Varying a nanobody against the Pru domain of Rpn1302

The target was the Pru domain of Rpn1302, a fission yeast homolog of the proteasomal ubiquitin receptor ADRM1. The site spanned strands and neighbouring loops, mixing hydrophobic side chains with acidic and other polar ones. All structures and binding effects here were predicted by computation, and none was measured.

The target sequence: RGKYGLVSVKAGKLQRKPGTNILQADHRKGVIYMQMASDELLHFYWKERARVSREVEDDYIIFPEEAEFIKIDECTTGRVYALKFKSSSQIHFYWMQEYSDEKDKETASLINQLIADP

The starting nanobody: DVQLVESGGGLVQPGGSLRLSCAASGFTTDRYVLGWFRQAPGKEREFIGAIAIRKGYTFYAISEKGRFTISRDNSKNTLYLQMNSLRPEDTAVYYCAKLSMGSYRSVDGYNYWGQGTLVTVSS

Predicted structure:
Amino acid sequence: RGKYGLVSVKAGKLQRKPGTNILQADHRKGVIYMQMASDELLHFYWKERARVSREVEDDYIIFPEEAEFIKIDECTTGRVYALKFKSSSQIHFYWMQEYSDEKDKETASLINQLIADP
Amino acid sequence: DVQLVESGGGLVQPGGSLRLSCAASGFTTDRYVLGWFRQAPGKEREFIGAIAIRKGYTFYAISEKGRFTISRDNSKNTLYLQMNSLRPEDTAVYYCAKLSMGSYRSVDGYNYWGQGTLVTVSS
């Protein structure tokens, strides 16, 4: 908790079924957080919240303006966002897990501000 | 344009050492990441390690046992892979690559690749 960096949000992962527009939840309780690490690069991390180790499951390096964090309005569940890389087909889906959705847009805005200008 | 050219491959006896080089050009900044991968015959391309060029910070494959060391020269235009205590199973084509985005451990994150340099470790 005290070690989460510039932004953090409770979120789980989703995976797209191959050849469809259907997203399936990974039901684990997770956290997204971002840091400017010792390498002076912006990292986008995901880890399971229940795991006591500081080890992250996902570690993505994001170069300025090479990605965006966008709401996926087509999903009927309502709180789905994607980290989409601009120069490839890489996309990673998340569902927000905070008790209330009232900060979801603000959190996404902060994530995008960090991507643009860390 | 970004170009990556590996060199230094060859035939080496088990237990020997070899240093591979990757000449990197076409970059306008030093805020980038280069990686080393290898592909043994019949196998998928395997991540070895990567370096964030500006600060020289390195990342190694989880399975790496400390036999390989990644570095770069002071000009930041050449990436090195020092390989020690070589074994026949290290026989592979070795590639350097430039990370475009995402996970530095995944082939899918890399958008520029060298042609590769062959390392053969024979008993």

Numbering ran sequentially along each chain, without an antibody scheme. At the start, the binder's Arg31 in CDR1 and Arg54, Lys55 and Tyr57 in CDR2 met the target's acidic pair, Asp39 and Glu40. CDR3 lay along the target's Asp59 to Phe63 and reached Phe85, Ser87 and Gln90.

The first trial, R54D/Y57A/S103N, left predicted binding about the same. The binder's Arg54 gave up its salt bridge, putting an aspartate near the like charge of the target's Glu40, and Ala57 hardly reached Asp39. In CDR3, Asn103 still rested on the target's Tyr60 and added a backbone hydrogen bond to Gln90. Gains may have offset losses, and the start remained the best design so far.

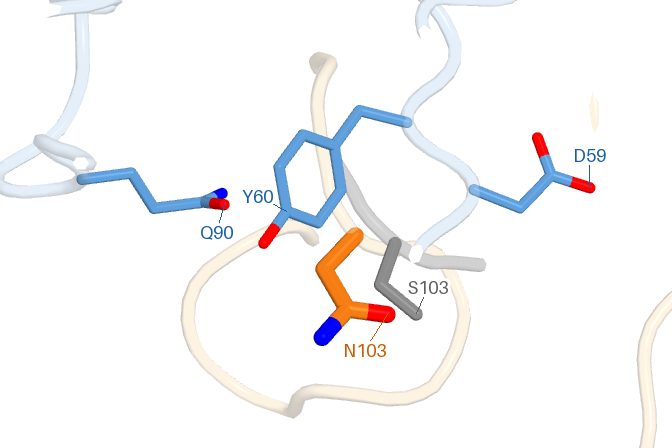
S103N is shown near Asp59, Tyr60 and Gln90, with the old side chain gray, the new one orange and target residues blue. These views use one predicted model apiece and draw its polar contacts as dashes; only those that persist from model to model count as bonds in the text.

Next, S100A/Y104V was predicted to bind worse. The binder's Tyr104 had hydrogen-bonded to the target's Asp59 and lain against both Asp59 and Ile61, whereas the shorter valine only grazed Ile61. Neighbouring Ser103 also lost its contact with the target's Tyr60. Position 100 made little contact either way, so the missing tyrosine seemed the likelier cause in this setting, though it was not isolated.

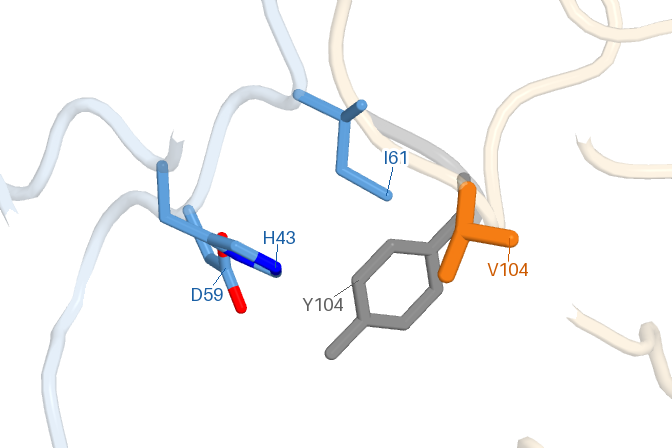
Y104V is shown with the target's His43, Asp59 and Ile61.

Y57I/D108E gave a predicted gain. The binder's Ile57 sat against the target's Asp39, as tyrosine had. In CDR3, Glu108 packed against the target's Gln90, where aspartate had made a backbone hydrogen bond. Glutamate's extra reach may have helped, but these contacts did not clearly explain the gain. Both changes were carried forward.

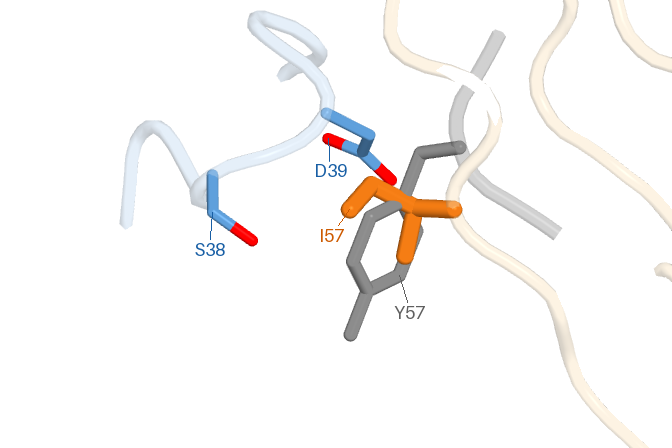
Y57I appears beside the target's Ser38 and Asp39.

On that new background, F59H/M101H/E108N was predicted to bind more weakly. The binder's His101 kept methionine's contact with the target's Phe85 and formed hydrogen bonds to Ser87 and Ser88. However, Asn108 scarcely met the target's Gln90, and the binder's Arg31 lost its bond to the Glu40 backbone. Position 59 of the binder stayed marginal. The new polar contacts apparently did not repay the losses.

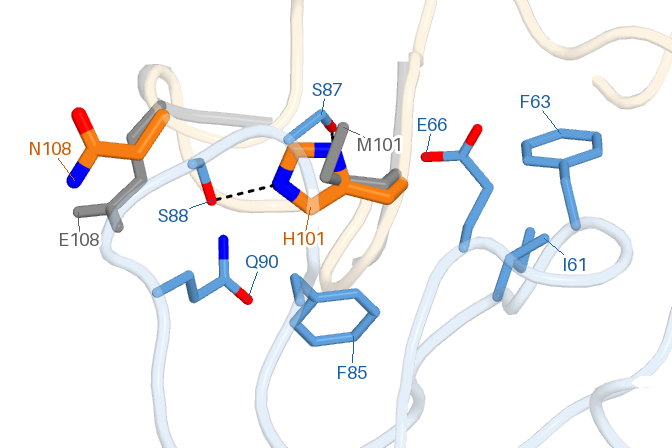
M101H and E108N are shown among target residues including Phe85, Ser87, Ser88 and Gln90.

L99Y/G102Y was predicted to be tolerated, ranking level with the best design so far, and was not kept. The binder's Gly102 had made a backbone-to-backbone hydrogen bond with the target's Ile61. Tyrosine lost it but spread over Tyr60, Phe85, Gln90 and His92. Meanwhile the binder's Tyr99 kept leucine's packing on Ile61, reached Phe63 and bonded to the Ile61 backbone itself, so one change may have compensated for the other.

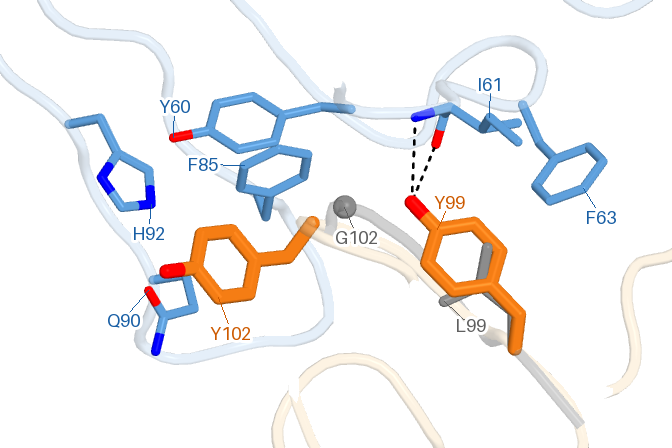
L99Y and G102Y are drawn with the target's Tyr60, Ile61, Phe63, Phe85, Gln90 and His92.

With Y32F/S100A, predicted binding hardly moved, and the best design so far stood. Each change removed a hydroxyl from a binder residue with little or no target contact, and both replacements merely brushed the target's Phe63. There was presumably little to lose or gain.

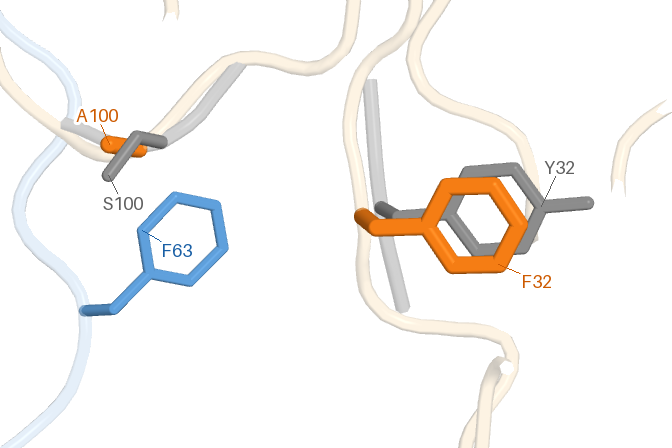
Y32F and S100A appear near the target's Phe63.

Y32F/M101S/Y104V brought a slight predicted gain. The binder's Met101 had leaned on the target's Phe85 and Ser87. Serine, small and polar, kept the Phe85 contact, hydrogen-bonded to the Phe63 backbone and used its own backbone to bond to Gln90. Next door, Ser100 gained a bond to the target's Ser87. The binder's Val104 gave up Asp59 but this time packed against Ile61, while Phe32 remained peripheral. Valine had now appeared in both a loss and a gain, suggesting that its surroundings mattered. All three changes were kept, with none individually credited.

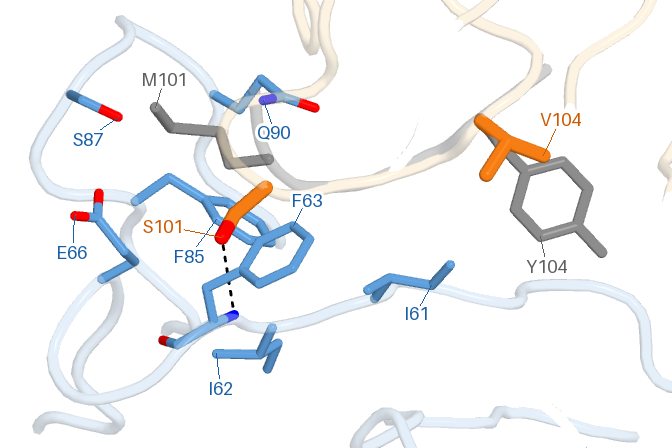
M101S and Y104V are shown with target residues including Ile61, Phe63, Phe85, Ser87 and Gln90.

G109S was predicted to bind more tightly. Glycine at this CDR3 position had only skimmed the target's Gln90, whereas serine hydrogen-bonded to it. A hydroxyl suits a glutamine amide, which can both donate and accept, and the new bond plausibly outweighed the loss of the one between the binder's Ser100 and the target's Ser87. This variant became the best design so far.

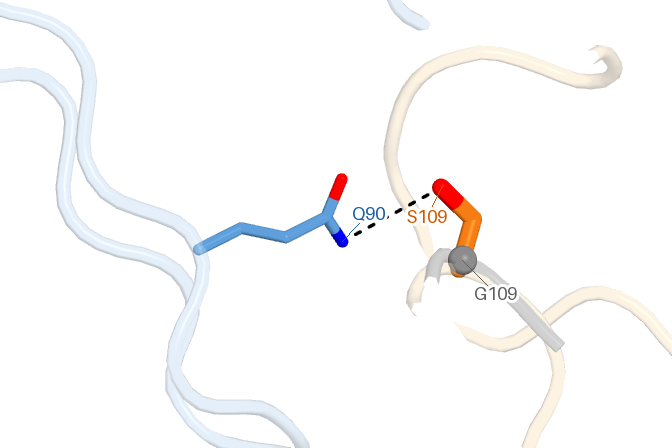
G109S is shown beside the target's Gln90.

V33I/R54S/S103D made no appreciable difference to predicted binding and was set aside. In CDR1, the larger Ile33 settled against the target's Leu41 and Ile61, which valine had hardly reached. The binder's Ser54 replaced the salt bridge to Glu40 with a hydrogen bond, and Asp103 stayed on the target's Tyr60. Extra hydrophobic contact may have balanced the lost charge pairing.

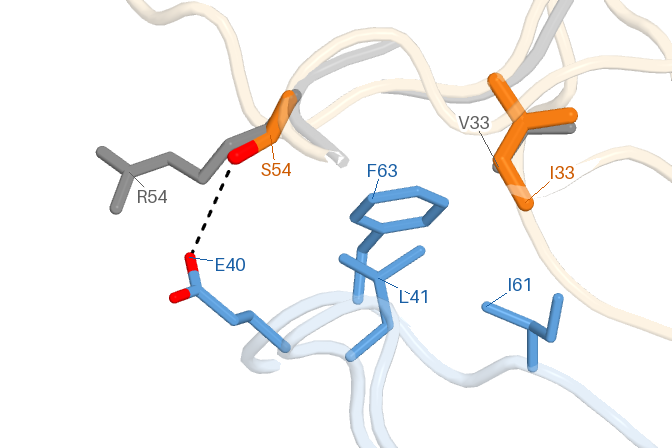
V33I and R54S appear with the target's Glu40, Leu41, Ile61 and Phe63.

E108D/S109G produced a predicted loss. The binder's Asp108 still lay against the target's Gln90, but Gly109 no longer hydrogen-bonded to it. That agreed with the effect of G109S alone, although a cost from shortening the glutamate could not be excluded.

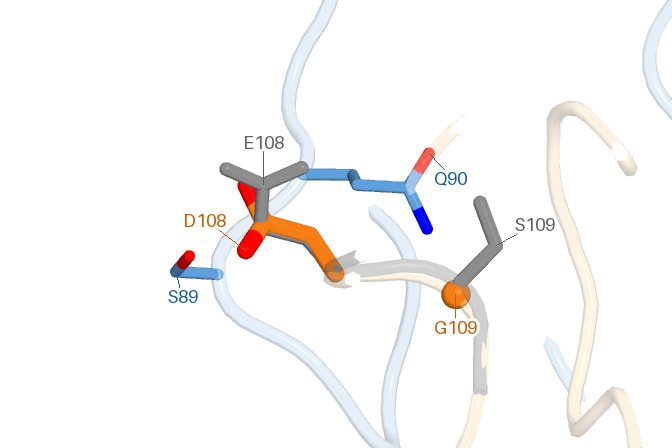
E108D and S109G are drawn beside the target's Ser89 and Gln90.

With G102F, predicted binding was far weaker. The binder could no longer be placed reliably, so no new contacts could be trusted. Glycine had brought the CDR3 backbone into hydrogen-bonding range of the target's Ile61, and a bulky ring probably disturbed that close approach. The tyrosine tolerated here earlier had come with L99Y and a different CDR3 background.

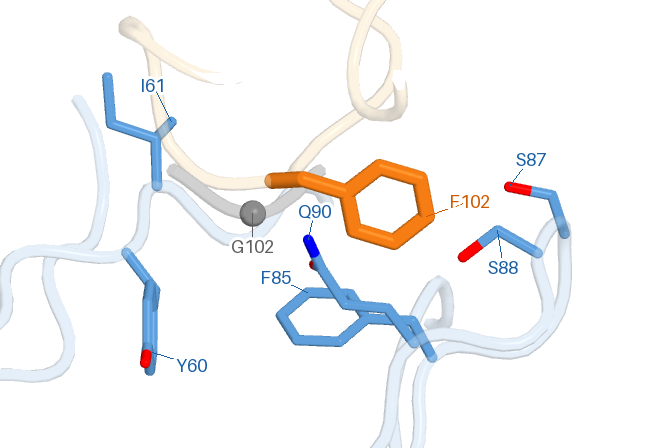
G102F is shown among target residues including Tyr60, Ile61, Phe85 and Gln90.

K55R was predicted to be neutral and was not adopted. Like lysine, the binder's arginine rested against the target's Asp39 and Glu40 and formed a salt bridge with Glu40. Either long, positive side chain seemed to suit this acidic patch.

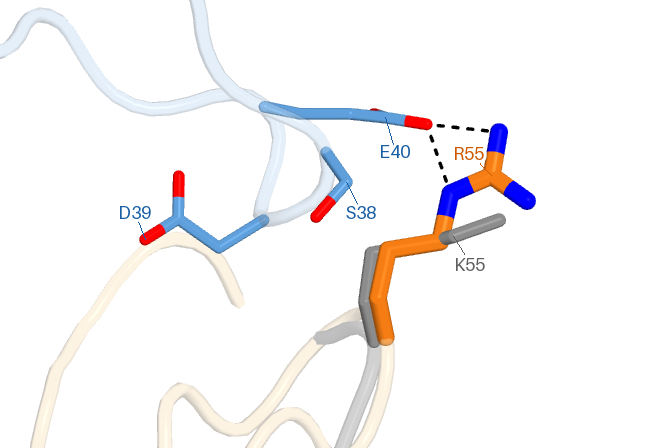
K55R appears with the target's Ser38, Asp39 and Glu40.

I57Y/L99V/G102M led to a large predicted loss. Beforehand, the binder's Ile57 had contacted the target's Asp39, while Leu99 covered the target's Ile61 and Phe63 and Gly102 bonded to the Ile61 backbone. Afterwards no dependable arrangement emerged. Replacing the glycine was a reasonable suspect, given G102F, but the other changes could have contributed.

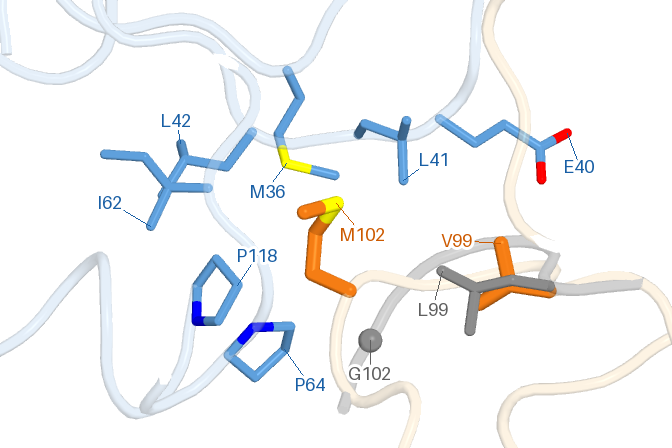
L99V and G102M are shown with the old binder laid onto the new pose, near target residues including Met36, Leu41, Ile62 and Pro64.

K55Y/S100K/S106Q was predicted to bind worse. The binder's Tyr55 kept lysine's packing but exchanged the salt bridge to the target's Glu40 for a hydrogen bond. In CDR3, Lys100 gained a salt bridge with the target's Glu66 and contact with Ser87, while the binder's Gln106 stayed at the fringe. Losing the charge at 55 or crowding the loop at 100 might have been responsible, but the contacts did not settle it.

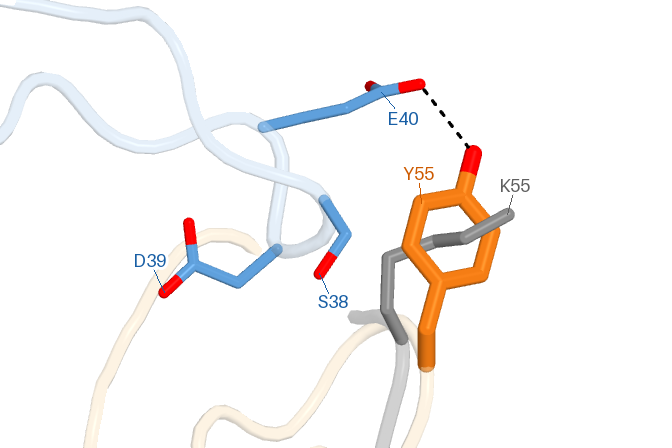
K55Y is drawn beside the target's Ser38, Asp39 and Glu40.

After S101V, predicted binding was essentially unchanged. The binder lost serine's hydrogen bonds to the target's Phe63 backbone and Gln90, but valine nestled against Ile62, Glu66 and Phe85. A compact side chain could apparently serve here through either polar bonds or packing. Serine was retained.

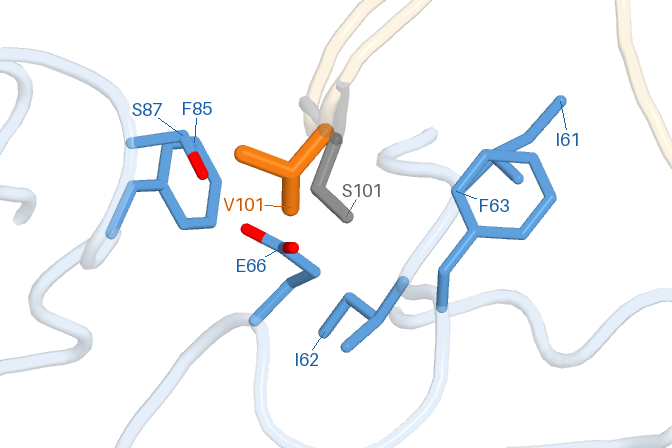
S101V appears among target residues including Ile62, Phe63, Glu66 and Phe85.

G102W was predicted to be damaging. Tryptophan preserved the backbone bond to the target's Ile61, contacted Tyr60, Phe85, Gln90 and His92, and hydrogen-bonded to His92. Around it, though, the binder's Ser101 and Glu108 lost their hold on Gln90, and its Ser103 came away from Tyr60. The large ring seemed to win its contacts at the expense of the rest of the loop.

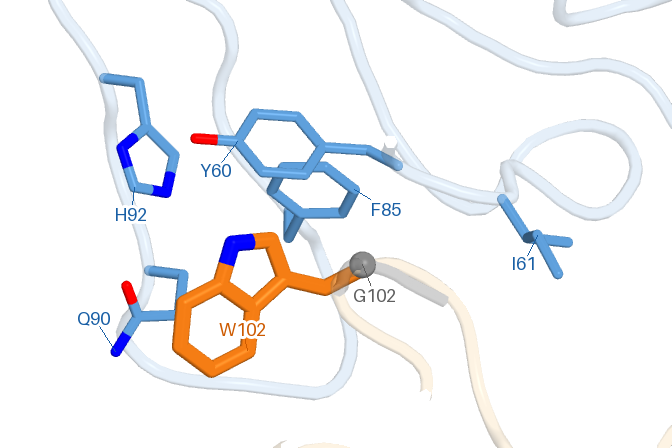
G102W is shown with the target's Tyr60, Ile61, Phe85, Gln90 and His92.

I53W/S100A/R105S was predicted to bind far more weakly, and the modelled complex was too uncertain to interpret. The binder's Ile53 and Arg105 had made no consistent target contact, and Ser100 only glancing ones, so direct contacts did not explain the result. Since S100A had appeared in a neutral variant, one of the other changes may have disturbed the shape of the loops.

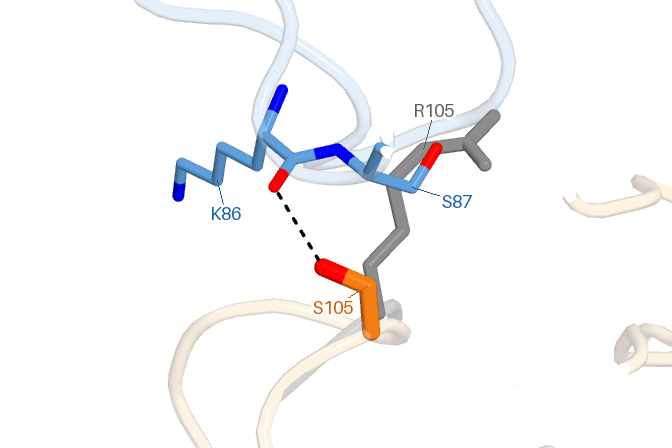
R105S is shown near the target's Lys86 and Ser87, with the old binder laid onto the new pose.

The best design overall was the one reached with G109S. It carried Y32F/Y57I/M101S/Y104V/D108E/G109S and was predicted to bind far better than the start, with a confidently modelled interface.

Its sequence: DVQLVESGGGLVQPGGSLRLSCAASGFTTDRFVLGWFRQAPGKEREFIGAIAIRKGITFYAISEKGRFTISRDNSKNTLYLQMNSLRPEDTAVYYCAKLSSGSVRSVESYNYWGQGTLVTVSS

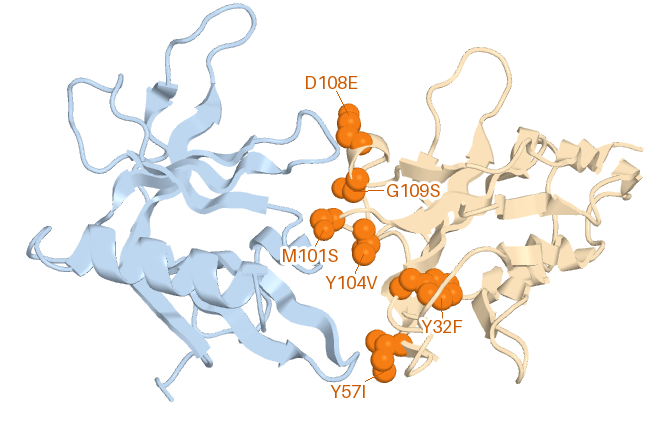
The whole final complex is shown with the target pale blue, the binder pale orange and side chains that differ from the start as orange spheres.

Taken together, the predictions favored a CDR3 lying close along the target's Ile61 strand. That meant glycine at binder position 102 for the backbone hydrogen bond, hydrophobic side chains at 99 and 104 to cover Ile61, and a compact serine or valine at 101 against the target's Phe85. Small polar residues at 103 could all rest on the target's Tyr60. Around the target's Gln90, the predictions favored a hydrogen-bonding serine at 109, the only gain traced to a single change, alongside Glu108, which arrived together with Ile57.

At the target's Asp39 and Glu40, the preferred design used Arg31, Arg54, Lys55 and Ile57. Lysine and arginine served equally at 55, while Arg54 was replaceable in the combinations tried. The predictions argued against bulk at 102, tolerated only as tyrosine alongside L99Y, and for caution with binder positions such as 53 and 105 that may support the loops. Added contacts alone did not ensure stronger predicted binding, especially when existing ones were lost.